# Side-chain replacements in a minibinder for Reticulocalbin-3

The starting design is a 63-residue minibinder that lays two helices against its target, Reticulocalbin-3. The first helix presents arginines to acidic target residues, while the second contributes many aromatic side chains. All structures and binding outcomes here are computed, not measured.

Target sequence: MKFTFVFLISFFIFKCESTPKDRVIKESDLSSENHNENDVHNKEYDHEAFLGKEDARRFEELTPEESKKRLGELYNKVDTDNDGFVTTEELKQWIKFTQNKYIWNDAKEQMKQNDLNKDDFVTFDEYKKGTYGFADEGNIAHYKDMIARDERRFKLADTDNDGRLSREQFASFLHPESDDNMKPLVVQETLEDIDKNKDGSISLDEYIGDLWPEEDRVAGNEPEWVKSEREQFTNYRDINKDGKMDKEEVAAWILPPDYDHITSEAQHLISEADTDDDGKLTKSEVVEKYDLFVGSQATDFGEALKYKHDEM

Starting design: MDRRDFRNRLVYFLILLRRHLRRFIRLHRGRHHHESIREIFKKFMKKFGPYFRYFLFFYRFFQ

The predicted pose of the binder on its target:
């Protein structure tokens, strides 16, 4: 039973329905462990033991000096022409780099498992063997639907139609939601997951049934977040008012073209850190404002600085 | 940013996360028969932590 998914939906939807002033999430609200602000000088080790020792220790706080050093190393990677200035376009590429670092690292690790002949390409047969090879002939049938989706995704990621994926194509295969060329697949898979009667559209009942499945329901009144989702569907997602979302309406729902969050973040960072208003960031400006960058997408909210040096 | 856009992004994020979670559970149980659901979910959250960055980005701009 998937109680955690319903909890996540309820939590996020309630936060979205608050006024902007009411939607402040404090760091303590993101962690159930922060119910006591009185810092006890006793053993901090007790909380780590209750919460999982390795997780707590891996979230070690970087000193300002360590953060500045690692941020400066990241800056050097972004300043590709080594002219000592980062423009808005370079900053956009920096934000893209940080968002893609996880994807590239995952593709690198999966390539080790699937590139059996070590030619830096993966065929679908190699991928299938590496991913499903644990299943014997009696059990492989349980994965038929997943294998079929994997093969369709593989063919779309193989943009030069040579029957194999380079590392870049493999990254898009593993994470199609991160590649603009793969987004029609994401829309198609979303439609297939929700459209139970397979009529090519998502009805209101299918939409709600996907978000609030029968096994999660308790007899009695519908939760307020479900009532709110019915209103959202009727008023905004069903654009042509035919009682359903077709494929184009699904795409508009999940992949709206109107917001460029990378450009918005880059413009925000420049406006806050560019002390001489020349529209460019020097390394010293970025390092001096390290708090700003640690709190932004440019460092995946600080997580990109916590990796080992050779993995940055 | 419109509240509708934020809500749409939240629902999209959760649907994507669910798709990855379903796949992760099916493959992980096939490979490692005796792991508990809690153990599998902890590994999933560590591996797919970056997928929560869209929520943090939109949440930050609404504060």

Each candidate is built from and compared with the parent sequence, meaning the best design so far. Residues belong to the binder unless marked as the target's.

## Lysine in place of Arg4

Is this candidate predicted to strengthen or weaken binding?

Result: It is predicted to weaken it greatly. Arg4, early in the first helix, rests against target Tyr236, and with lysine no reliable pose emerges. The charge is unchanged, so arginine's flat guanidinium group may be what suits the ring.

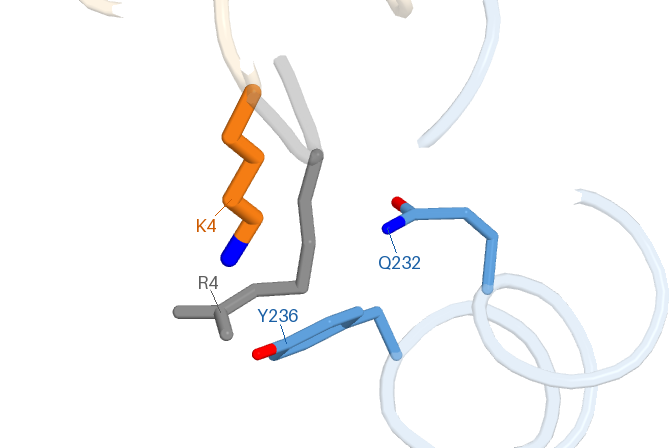
Lysine in place of Arg4 near target Gln232 and Tyr236, with the old side chain gray, the new orange and target residues blue. Here and below, any dashes link polar atoms that lie close in one sampled model; only those that persist from model to model count as bonds in the text.

## Lysine in place of Arg3, isoleucine in place of Leu14, tyrosine in place of Arg18, phenylalanine in place of Tyr54

Can I order this candidate without worrying about losing binding?

Result: No, predicted binding drops sharply, leaving no dependable pose. In the parent sequence, Leu14 meets target Phe5, Leu8 and Phe12, and Arg18 forms a salt bridge with target Asp210. Tyrosine cannot supply that charge, though no replacement is isolated here.

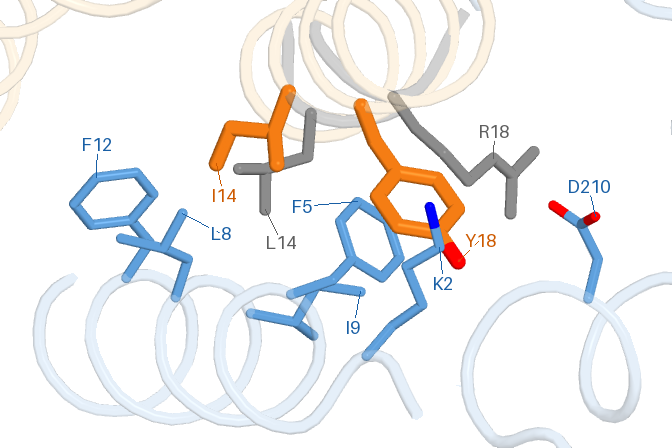
Tyrosine in place of Arg18 and isoleucine in place of Leu14, overlaid on the earlier pose near target Phe5, Phe12 and Asp210.

## Glutamine in place of Arg7, methionine in place of Leu27, isoleucine in place of Lys42, glutamine in place of Phe61

Would you expect these replacements to destabilise the complex?

Result: Yes, severe destabilisation is predicted, and the binder's placement becomes uncertain. Glutamine cannot reproduce Arg7's salt bridge to target Glu229, and methionine may fit less well where Leu27 nestles among target Tyr132, Phe134 and Met146.

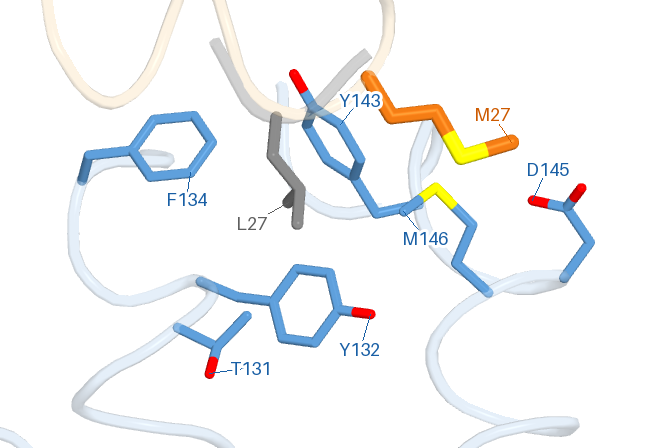
Methionine in place of Leu27, overlaid on the earlier pose near target Tyr132, Phe134 and Met146.

## Tyrosine in place of Leu14

Does predicted binding strengthen or weaken?

Result: It strengthens, and this candidate becomes the parent sequence. Tyrosine keeps leucine's contacts with target Phe5 and Leu8, trading target Phe12 for Thr4. The pose shifts, and Tyr54 gains a hydrogen bond to target Gln99, so the benefit may partly reflect repositioning.

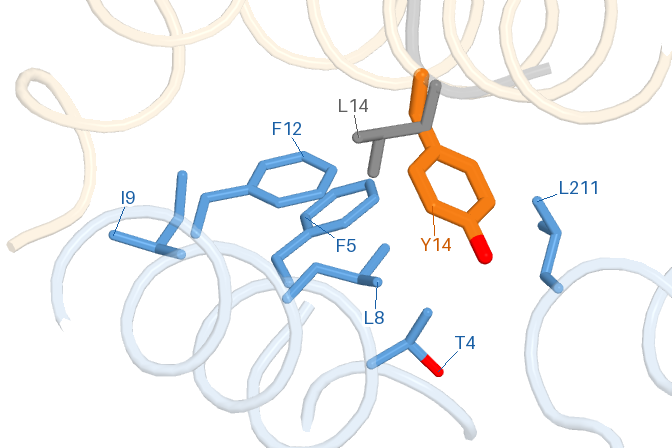
Tyrosine in place of Leu14 near target Thr4, Phe5 and Leu8.

## Isoleucine in place of Arg26

Can I make this replacement without sacrificing binding?

Result: No, binding is expected to fall steeply. Isoleucine lies against target Tyr143 and Met146 but loses arginine's salt bridge to target Asp145 and hydrogen bond to the target's His142 backbone. Nonpolar contact alone appears insufficient here.

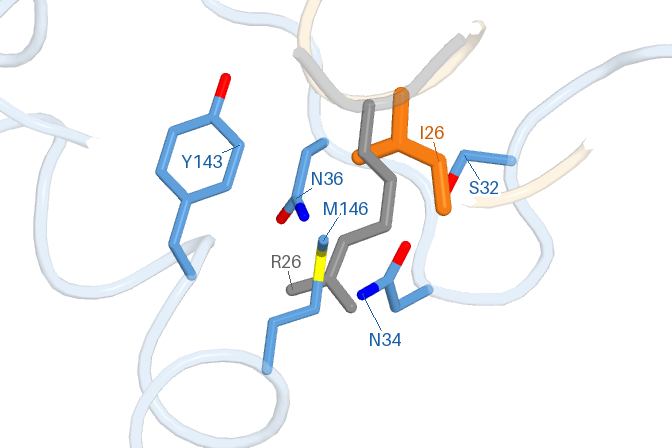
Isoleucine in place of Arg26 near target Tyr143 and Met146, with the old binder overlaid on the new pose.

## Aspartate in place of Lys47, glutamate in place of Phe55

Would you expect this pair to destabilise the complex?

Result: Yes, the modelled complex is far less stable, with no trustworthy pose. Lys47 pairs with target Asp106, which aspartate would probably repel. Phe55 touches target Phe5, a poor partner for a carboxylate. Either second-helix replacement could be responsible.

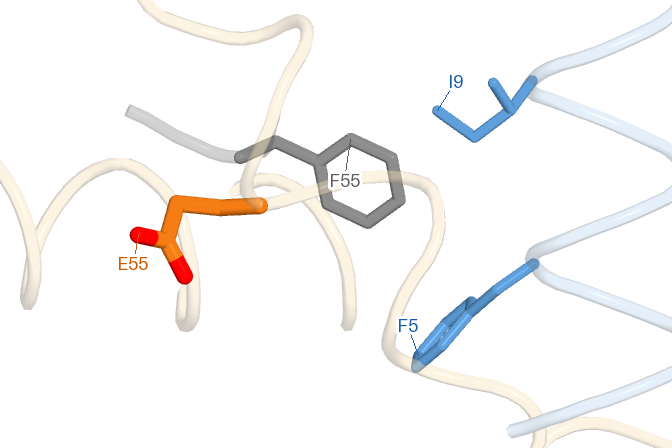
Glutamate in place of Phe55, overlaid on the earlier pose near target Phe5 and Ile9.

## Histidine in place of Arg7, tyrosine in place of Ile37, tryptophan in place of Tyr54, serine in place of Tyr59

Is this candidate predicted to bind more tightly or more weakly?

Result: Neither; predicted binding stays about the same, and the parent sequence stands. His7 hydrogen-bonds to target Glu229 instead of forming a salt bridge, and Ser59 gives up target Phe5 and Val6. Tyr37 reaches target Cys16 and Trp54 adds target His261, perhaps compensating.

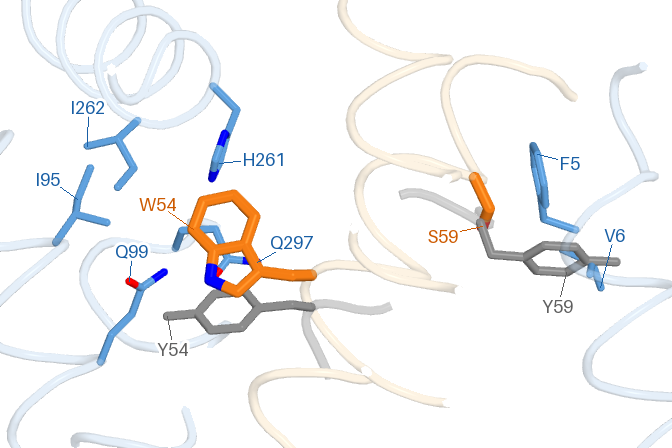
Tryptophan in place of Tyr54 and serine in place of Tyr59, with target Phe5, Val6, Gln99 and His261.

## Glutamine in place of Asn8, lysine in place of Tyr12, tyrosine in place of Arg23, valine in place of Phe57

Can I order this combination and expect to keep binding?

Result: Yes, predicted binding holds steady, though nothing is carried forward. The pose is different: Arg23 pairs with target Asp150, whereas Tyr23 sits by target Pro176 and Val186 and hydrogen-bonds to target Glu189. This says little about tolerance in the original pose.

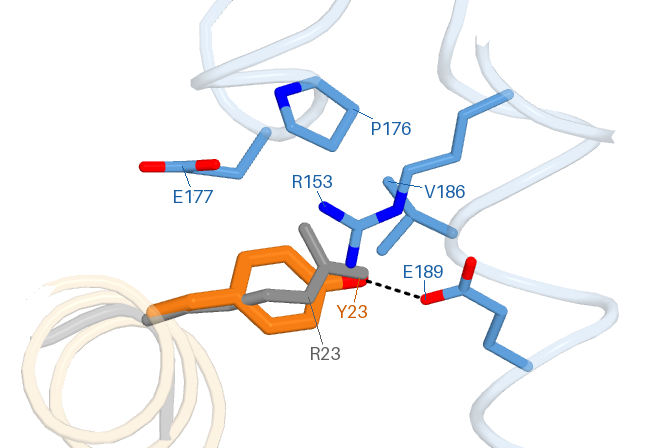
Tyrosine in place of Arg23 near target Pro176, Val186 and Glu189, with the old binder overlaid on the new pose.

## Asparagine in place of Asp5, tyrosine in place of Phe58

Would you expect a less stable complex?

Result: No, it is predicted to be stabilised, and both replacements join the parent sequence. Asp5 has no lasting partner, but Asn5 meets target Tyr259. Tyr58 only grazes target His261 and Gln297. A neutral amide may suit the target's ring better, but the contributions cannot be separated.

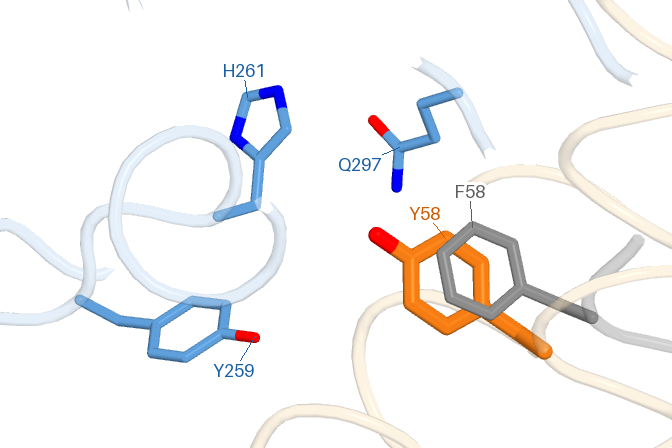
Tyrosine in place of Phe58 near target Tyr259, His261 and Gln297.

## Leucine in place of Glu35, leucine in place of Tyr59

Is this pair predicted to strengthen or weaken binding?

Result: Neither; computed binding is similar, so the parent sequence stays. Loop position 35 has no steady partner either way. Leu59 loses tyrosine's contacts with target Lys2 and Phe5, suggesting they are dispensable.

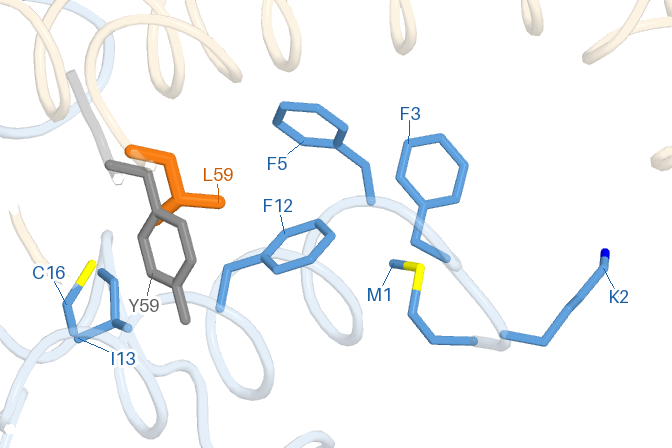
Leucine in place of Tyr59, with target Lys2, Phe5 and Ile13.

## Leucine in place of Ile15, arginine in place of Lys47, tyrosine in place of Phe57, lysine in place of Tyr59

Can I order this candidate without fear of weaker binding?

Result: Yes, binding is predicted to improve, making this the parent sequence. Leu15 keeps target Trp253 and exchanges target Thr190 for the more hydrophobic Ile194. Arg47 preserves the salt bridge to target Asp106 and reaches target Gln110. Tyr57 adds a hydrogen bond to target Glu265, while Lys59 hardly engages. The gain belongs to the group.

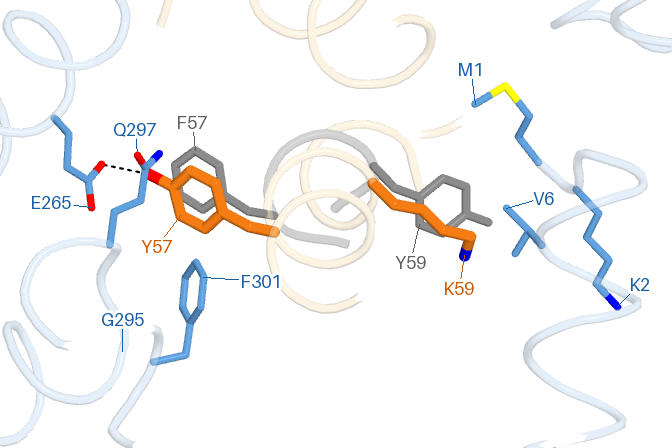
Lysine in place of Tyr59 and tyrosine in place of Phe57, with target Val6, Glu265 and Phe301.

## Glutamate in place of Arg18

Would you expect this replacement to destabilise the complex?

Result: Yes, strong destabilisation is predicted. Arg18 holds both the side chain and backbone of target Asp210, whereas glutamate finds no steady partner, plausibly through repulsion. The pose shifts, also separating His20 from target Glu177 and Arg26 from target Asp145.

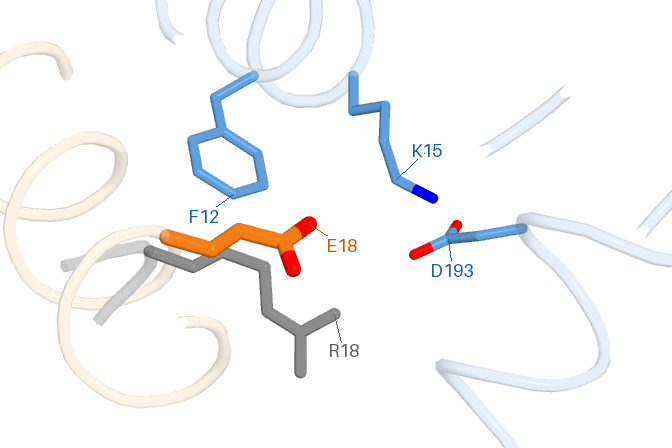
Glutamate in place of Arg18 with target Phe12, Lys15 and Asp193, the old binder overlaid on the new pose.

## Lysine in place of Arg7, tyrosine in place of Leu17, lysine in place of Arg26, glycine in place of Lys43

Does modelled binding rise or fall?

Result: It is predicted to fall. Despite keeping their charge, Lys7 and Lys26 lose the salt bridges to target Glu229 and Asp145. Tyr17 gains a hydrogen bond to target His47. Arginine's reach may matter, although glycine could also loosen the second helix.

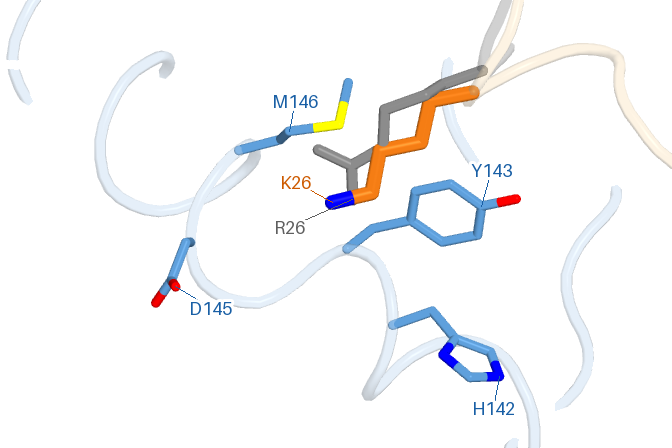
Lysine in place of Arg26 near target His142, Tyr143, Asp145 and Met146.

## Lysine in place of Arg9, glutamine in place of Leu17, glutamate in place of Arg38, glutamine in place of Phe55

Can I make these replacements without losing binding?

Result: No, a large loss is predicted. Lys9 stays beside target His261 but lacks arginine's hydrogen bond to it. Glu38 and Gln55 let go of target Cys16 and Val6, respectively. These losses may add up.

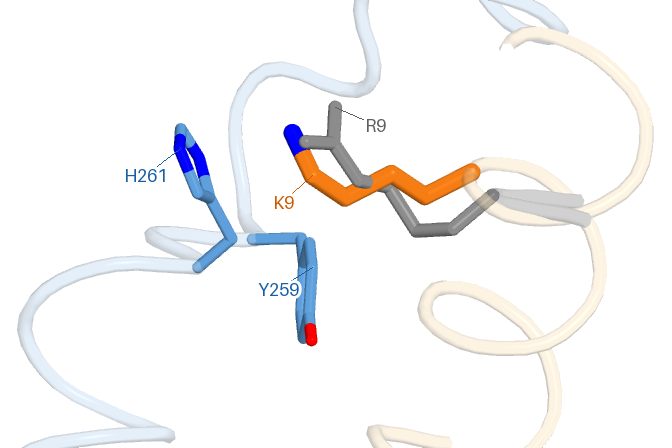
Lysine in place of Arg9 near target Tyr259 and His261.

## Phenylalanine in place of Leu21, tyrosine in place of Arg26, lysine in place of Leu27, methionine in place of Tyr51

Would you expect this candidate's complex to be less stable?

Result: Yes, it is predicted to be destabilised. Tyr26 loses the salt bridge to target Asp145, and Met51 loses hydrogen bonds to target His175 and Glu177. Lys27 pairs with target Asp150 but abandons leucine's hydrophobic neighbours. The new contacts apparently fail to compensate.

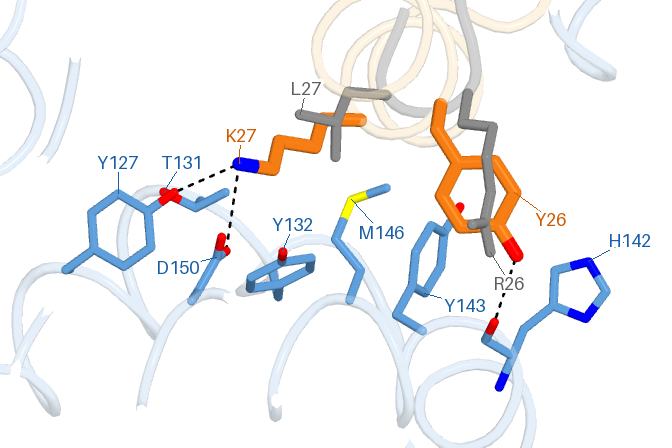
Lysine in place of Leu27 and tyrosine in place of Arg26 near target Tyr127, Tyr143, Met146 and Asp150.

## Glutamine in place of Arg7, tyrosine in place of Leu16, valine in place of Arg31, aspartate in place of Phe41

Is this combination predicted to strengthen or weaken binding?

Result: It is predicted to weaken it greatly, and no convincing pose remains. Phe41 lies against target Ile9, Phe12 and Ile13, where burying aspartate would probably be costly. Removing Arg7's charge or Arg31's hydrogen bond to the target's Thr131 backbone could also contribute.

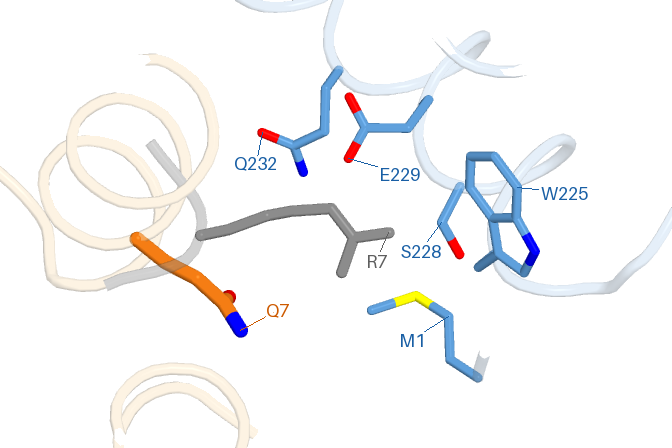
Glutamine in place of Arg7, overlaid on the earlier pose near target Ser228, Glu229 and Gln232.

## Glutamate in place of Arg38, glutamine in place of Lys43, tyrosine in place of Phe55, arginine in place of Lys59

Can I order this candidate without worrying about binding?

Result: Yes, binding is expected to hold steady; the parent sequence is retained. Position 38 moves from target Cys16 to Phe50, Tyr55 loses target Val6, and Gln43 and Arg59 make no lasting contact. The lost contacts therefore seem inessential.

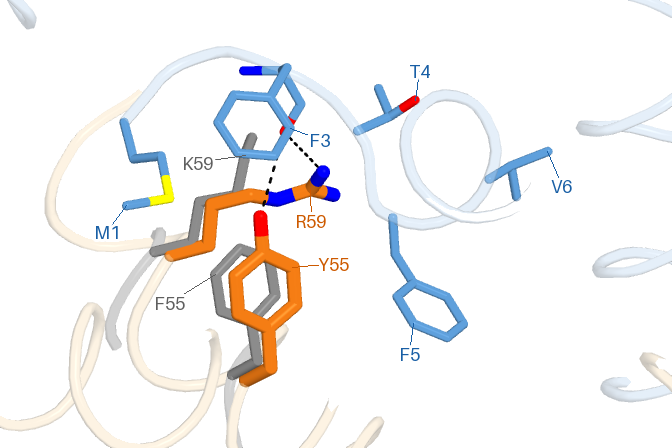
Arginine in place of Lys59 and tyrosine in place of Phe55, with target Met1, Phe5 and Val6.

## The resulting design

The best design carries Asn5, Tyr14, Leu15, Arg47, Tyr57, Tyr58 and Lys59. It is predicted to bind far better than the start, with a confidently modelled interface.

Final sequence: MDRRNFRNRLVYFYLLLRRHLRRFIRLHRGRHHHESIREIFKKFMKRFGPYFRYFLYYKRFFQ

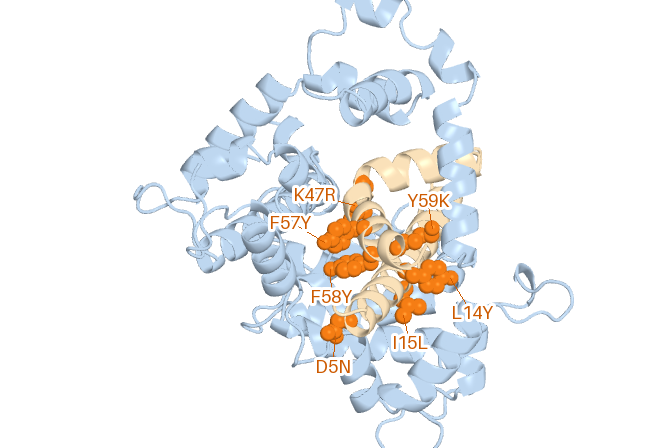
The final complex, with the target pale blue, the binder pale orange and side chains that differ from the start as orange spheres.

The predictions favour arginines along the first helix. Single replacements support Arg4 against target Tyr236, Arg18 against target Asp210 and Arg26 against target Asp145. They also favour tyrosine at position 14, beside target Phe5.

Grouped replacements suggest, less firmly, hydrophobic residues at 15, 27 and 41, a positive charge at 47, and hydrogen-bonding tyrosines at 51 and 57. Positions 35 and 59 appear tolerant. The predictions argue against assuming lysine can stand in for arginine, and against placing acids opposite the target's carboxylates or hydrophobic N-terminal helix.